# Minibinder design review: a Bacteroidota DinB-like protein

The target is a DinB-like domain-containing protein from Bacteroidota, possibly a single domain of it. Its site is a mostly helical surface that mixes aromatic, aliphatic and charged side chains.

Target sequence: MTALAKPITGAYPMYFDNYISLVKGEHIYEELYQSYMDTMDLVTSLDLETLHLRYAEGKWTILDILQHIMDAERIFCYRALCFARMENVALPGFDENEYVVAGKATVRNINDMVREFSLLRASTIELFKSFTVEMLDSTGNANGKEVTPRAILFAILGHEIHHRNIIQQRYMNV

Starting binder, 65 residues: EEEEEFLREFLRLKEEARAKAEAKFAKQKENGSSSNGYFKSADEIFDAYMLPLFAYVFLNYSEYR

In silico complex, binder last:
């Protein structure tokens, strides 16, 4: 399948740059699949003690991080859908810390979470494949910032990479 | 021609996913599930690898089946 181009630098909120800069972007759907595989490989290789580790007071567990990755991907997909449908209303932000507390990922079974992620990532890929070029570049407003579905797609991948790096750097290496 | 290239890549990725799933399940069994077995079978792990693969790669079901 044909590759989608990365958004032009500056065509997205500045905080997206932390995520999009992590993405090669030459073959976005292949990269989404490979990143999902890498995250799957990582979290299914860890024992329960490590999955529940907080490396410092007040920090998330790896289960919290996995839940957050999925929550963010869902919300990003919702925003992309709305903007692809020419939604003119500014969409709200969300408080990720409040969501992690309410989500209670540490009481979940990892196999249920992995199954959820597999379905979500498949849905993400199908959703974005359905968009025309005009839809991908339809600017909307999320949390007070102008953004396109194209930028959101690449941010989904970069956000996952960012958090996987945190897991590897903080929870597995001392 | 292009279908043959897609099929080769799909089969390579499927074989990789199966091998990983079997290895991970075997490792889980060796460790003796003192902390709970996460997965009930290698198939459960394999299915989780394969679902997003179908979304990424367009396949002709009749040829795959």

At the start, binder helix 2 runs across target Y33, Y36, M40 and S118. Helix 1 reaches target D41 and T44, and the connecting loop meets target L48 and N111.

All structures and effects on binding here are computed predictions, not measurements. Each round edits the template, meaning the best binder so far.

## Helix 2 and the surface around target Y33

Round 1, P52->G + S62->D, is predicted to impair binding. Binder P52 sits against target Y33, Y36, S118 and R121, while S62 has no stable contact. Glycine may leave that patch unfilled, but the variant cannot be placed reliably.

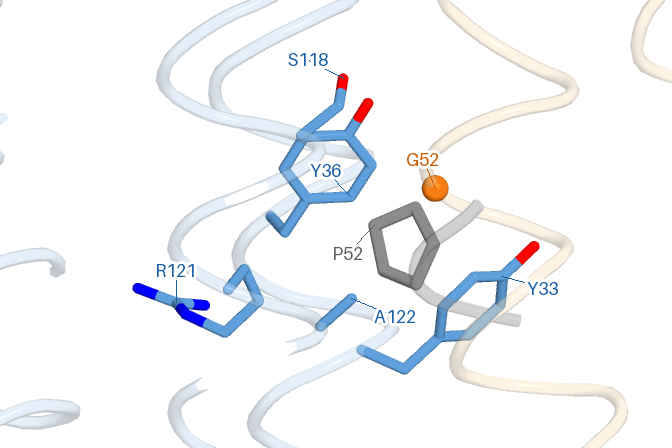
P52->G near target Y33, Y36, S118 and R121, with the old side chain gray, the new one orange and target residues blue. Only one of the repeated predictions is pictured each time, with dashes for its possible hydrogen bonds; the text goes by what most predictions agree on, which may be fewer bonds.

In round 2, Y38->F + L51->K also impairs predicted binding. Binder Y38, resting on target L48, loses its hydroxyl, and a charge replaces the leucine lying against target S118 and L119. With no dependable pose, the cause stays open.

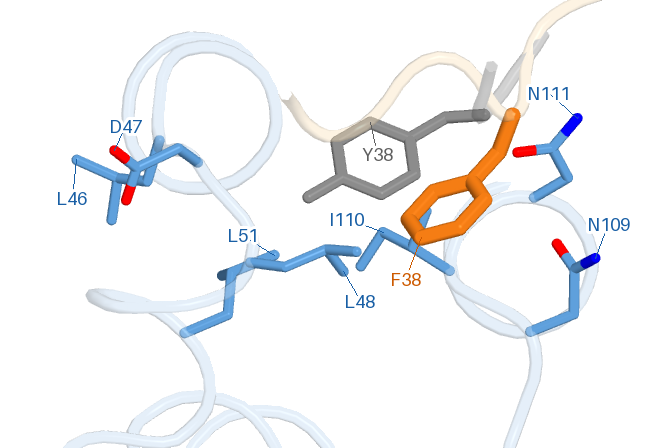
Y38->F beside target L48, N109 and I110.

Round 3 tries E44->K + P52->A + Y56->M and is predicted to impair binding. The edits reverse the charge of a side chain hydrogen-bonded to target N111 and remove both the proline and tyrosine rings from target Y33. How this variant docks is uncertain.

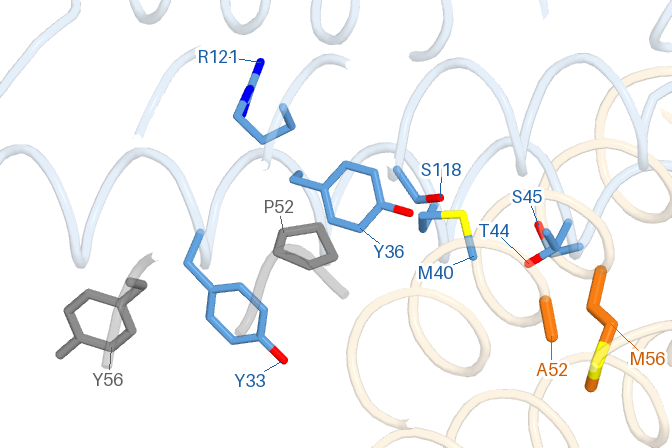
P52->A + Y56->M laid onto the earlier pose, near target Y33, Y36 and R121.

Round 4, G32->Y + G37->I + A48->L + L59->V, is predicted to improve binding and becomes the template. Binder L48 keeps alanine's contact with target M40 and extends to V114 and R115, while binder V59 meets target K129. Neither loop edit makes a lasting contact. The added helix packing plausibly helps, though helix 1 loses some of its own.

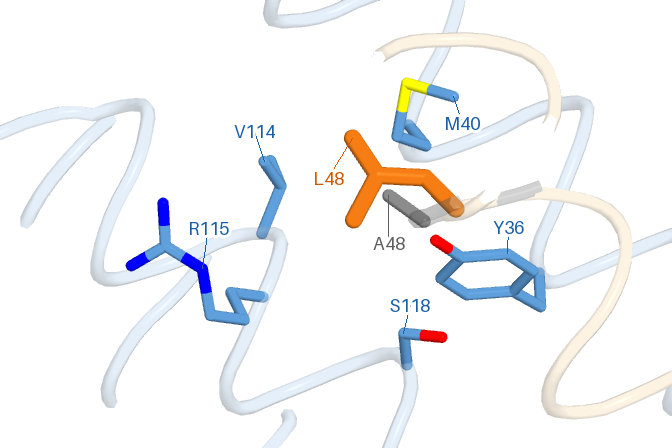
A48->L among target M40, V114 and R115.

Round 5 combines P52->G + A55->I + Y56->W; predicted binding improves, and all are kept. The pose shifts, and binder I55 leaves alanine's place by target A122 to cover Y33, Y36, S118 and R121. Binder G52 only grazes the surface, and W56 retains just target Y33. Branched, hydrophobic isoleucine takes over proline's patch, which may explain why glycine is tolerated here, unlike in round 1.

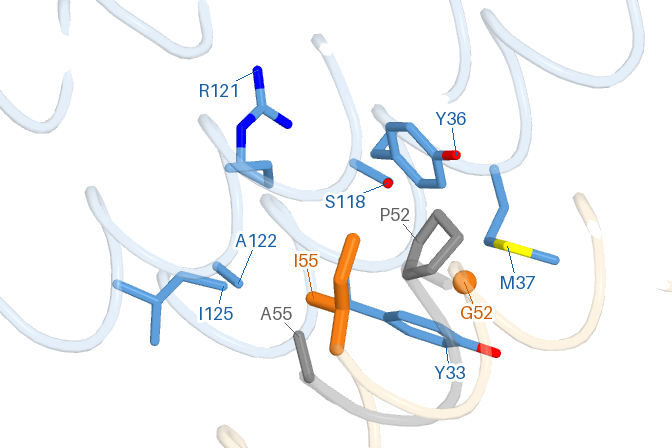
A55->I + P52->G near target Y33, Y36, S118 and R121, with the old binder laid onto the new pose.

## The loop and the stretch from target M37 to L48

Round 6, Y32->F + Y49->E + L51->I, is predicted to impair binding severely. Binder Y49 lies across target M37 and M40 and hydrogen-bonds to D41. Glutamate gives this up and puts a negative charge beside that aspartate, a likely penalty. Binder F32 also lacks the hydrogen bond to target S45, and I51 misses target R115.

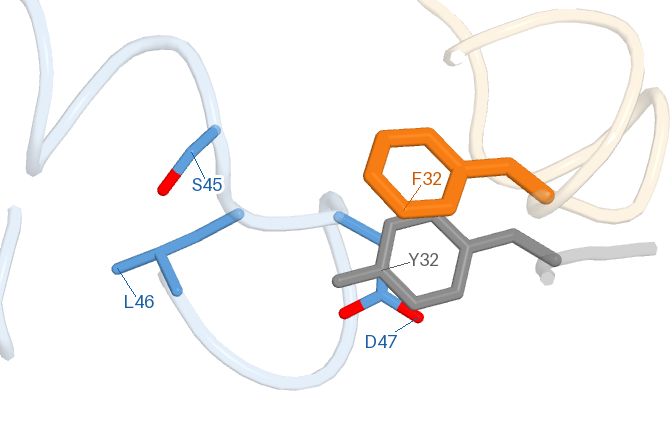
Y32->F beside target S45, L46 and D47.

With Y32->M + Y38->H + Y49->W, round 7 impairs predicted binding. Tryptophan preserves the packing on the target methionines but not the hydrogen bond to D41, hinting that a ring alone is insufficient. Binder M32 holds only target D47, and binder H38 trades a hydrogen bond to target N109 for one to the L46 backbone.

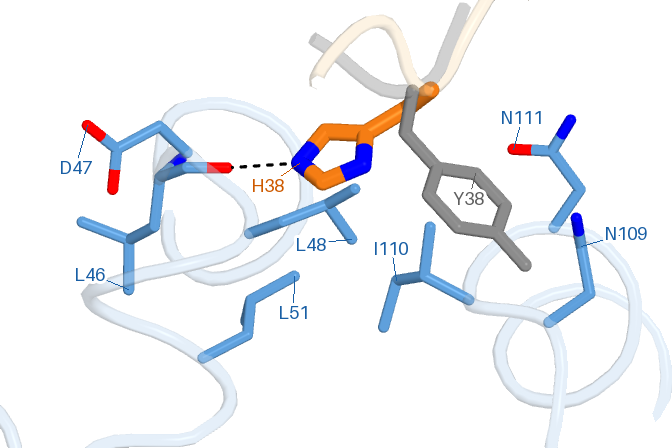
Y38->H near target L46, D47, L48 and I110.

Round 8, Y38->P + E44->D + E63->K, is predicted to improve binding and carries forward. Binder K63 leaves target M1 for a salt bridge with E30. Binder P38 still touches target L48 and I110 and may stiffen the loop, while D44, like the glutamate before it, only brushes target N111. Charge pairing and rigidity could both contribute.

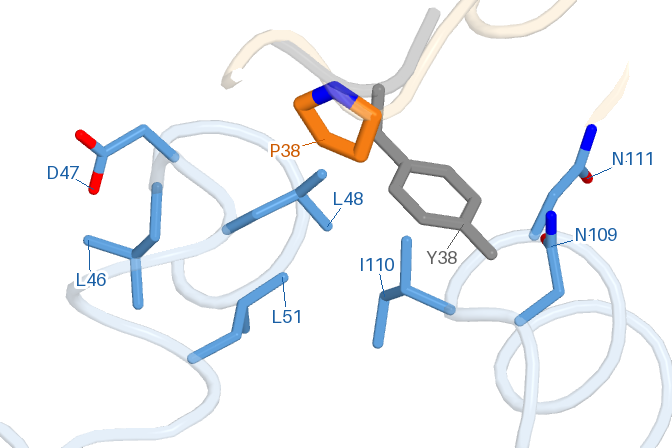
Y38->P beside target L48 and I110.

In round 9, Q28->W + N36->H + D44->L sharply impairs modelled binding. Binder W28 lies along target T44 to L46 but lacks glutamine's hydrogen bond to the T44 backbone. Binder H36 loses target D47, and L44 makes no stable contact. Binder Y32 and P38 also lose contacts, so the added bulk may unseat the loop.

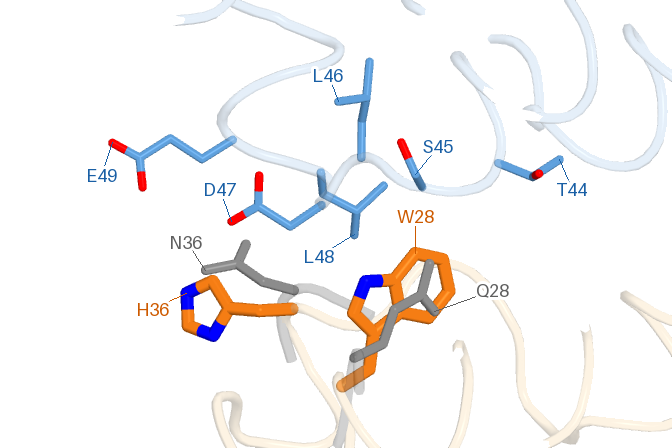
Q28->W + N36->H along target T44 to E49.

Round 10 makes D44->N + Y49->M + L51->S, and a large impairment of binding is predicted. Binder M49 keeps only target M40, giving up M37 and D41. Binder S51 hydrogen-bonds to target S118 in place of leucine's broader packing, and N44 sits free. Reduced coverage of the surface is the likely cost.

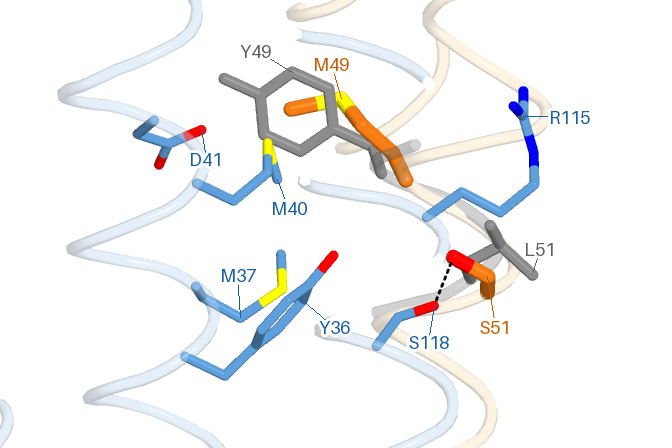
Y49->M + L51->S near target M37, M40, D41 and S118.

## Helix 1 and the flanks of helix 2

Round 11, A17->F + I45->L, is predicted to improve binding, and both edits join the template. Neither old side chain touches the target consistently. Now binder F17 rests on target M37, and binder L45 on target T44. Aromatic rings pair well with methionine, and both edits probably widen the nonpolar patch around binder Y49.

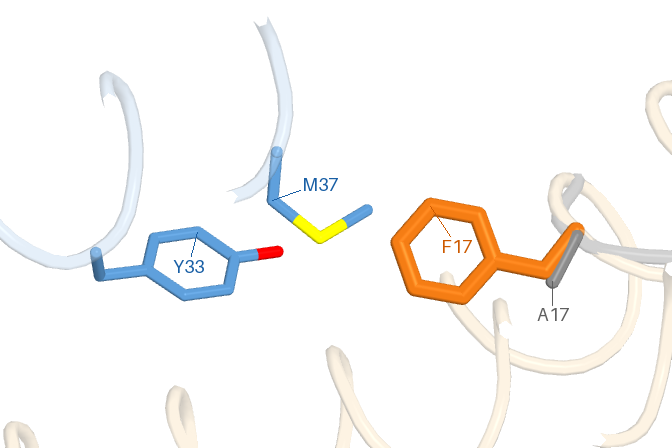
A17->F beside target Y33 and M37.

Round 12 brings Q28->L + F58->I, which improves predicted binding and is retained. Binder I58 adds target I125 and E126 to phenylalanine's contact with A122, and binder F54 now reaches A122 too, suggesting a closer fit. Binder L28 touches target S45 and forgoes the backbone hydrogen bond to T44, so losing that bond seems insufficient to explain round 9.

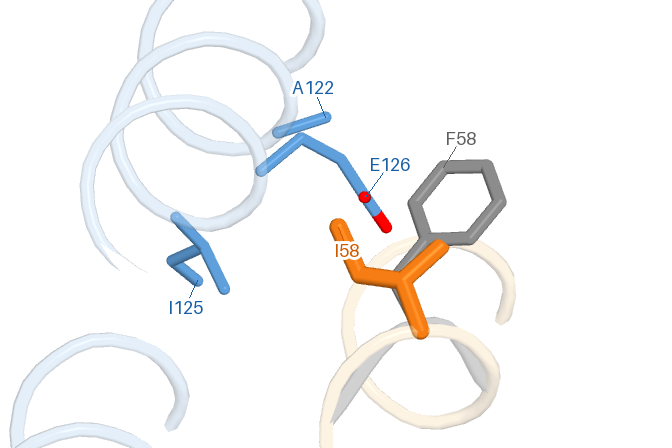
F58->I against target A122, I125 and E126.

## Contacts around target T44 and N111

Round 13, F39->V + L45->Y + Y49->S, is predicted to impair binding greatly. Binder V39 scarcely reaches target I110 and N111, where phenylalanine packs, and binder S49 merely skims target M40. Binder Y45 gains a hydrogen bond to the target T44 backbone, apparently too little to offset the missing rings.

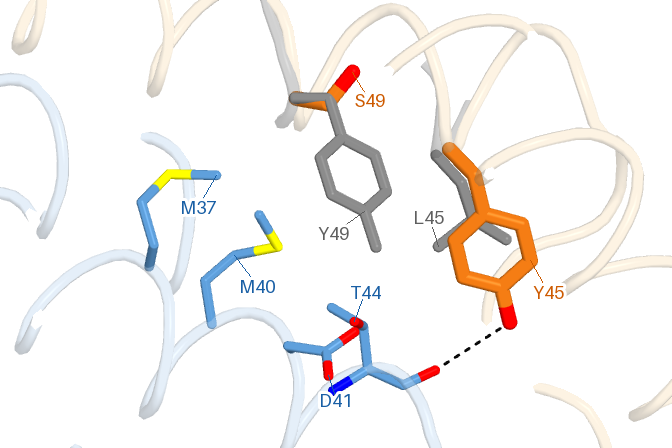
Y49->S + L45->Y near target M37, M40, D41 and T44.

In round 14, F17->Y + N36->D + F39->D + L51->Q impairs computed binding. Binder Y17, D39 and Q51 form hydrogen bonds to target Y33, N111 and S118 respectively, while binder D36 keeps its backbone bond to target L48. Packing at binder positions 39 and 51 disappears, however. Polar groups must shed water to bind, and the new bonds may not repay that cost.

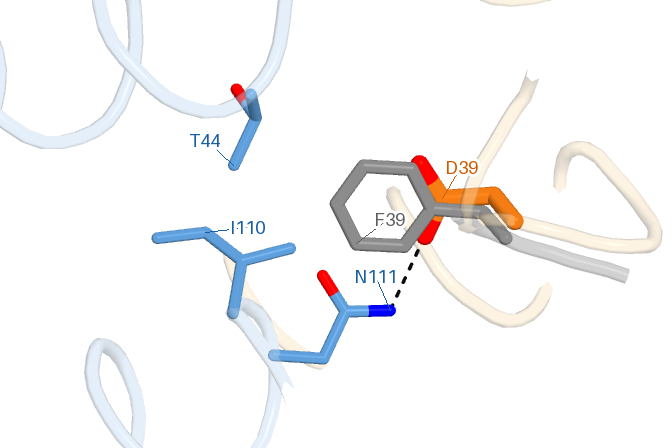
F39->D near target T44, I110 and N111.

## The rim at target E30 and K129

Round 15, S34->K + N60->M, leaves predicted binding about the same, so the template stands. Binder K34, like serine, has no stable contact. Binder M60 meets target E30 more fully than asparagine does, but a nonpolar chain probably gains little against glutamate.

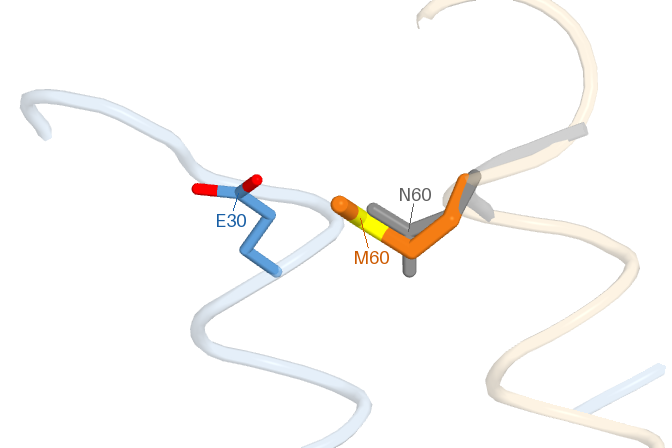
N60->M beside target E30.

Round 16, F10->Y + S62->D, is predicted to leave binding essentially unchanged and is not adopted. Binder position 10 stays off the interface, and D62 only grazes target K129. This suggests that glycine is the main liability in round 1, although the templates differ.

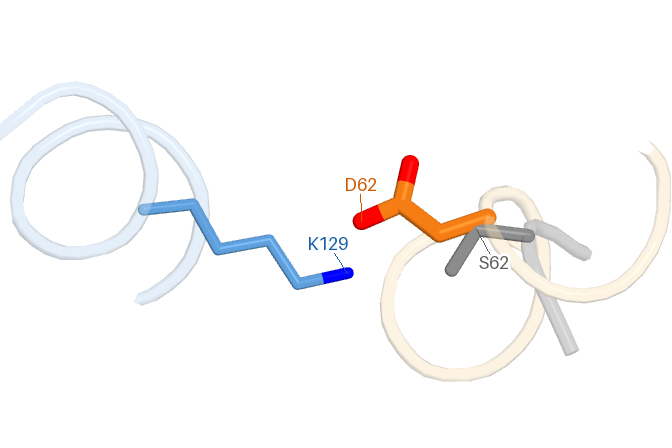
S62->D beside target K129.

## The whole interface

The best design is the template from round 12, which carries the edits of rounds 4, 5, 8, 11 and 12. It is predicted to bind far better than the start, with a confidently modelled interface.

Final binder: EEEEEFLREFLRLKEEFRAKAEAKFAKLKENYSSSNIPFKSADDLFDLYMLGLFIWVIVNYSKYR

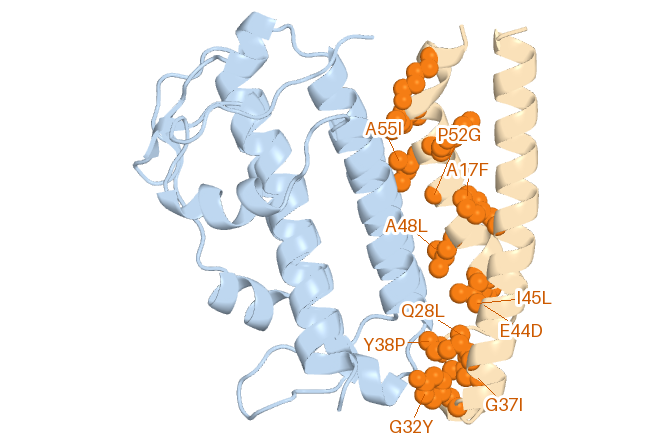
The final complex, with the target pale blue, the binder pale orange and side chains that differ from the start as orange spheres.

The predictions favor a hydrophobic face on binder helix 2: L48 at target V114 and R115, L51 at target R115 and S118, I55 at target Y33 and Y36, and I58 at target A122 and I125. Binder position 49 appears to want tyrosine, the only residue tried that both covers target M37 and M40 and hydrogen-bonds to D41.

Around that face, they favor nonpolar packing from binder F17, P38, F39 and L45, with binder lysines K24 and K63 opposite target D41 and E30. Because the edits come in groups, each preference is an inference.

They disfavor acidic or small residues at binder position 49, polar replacements at 39 and 51, added bulk at 28 and 36 together, and removing proline at 52 without another side chain to cover the target's Y33 and Y36 patch.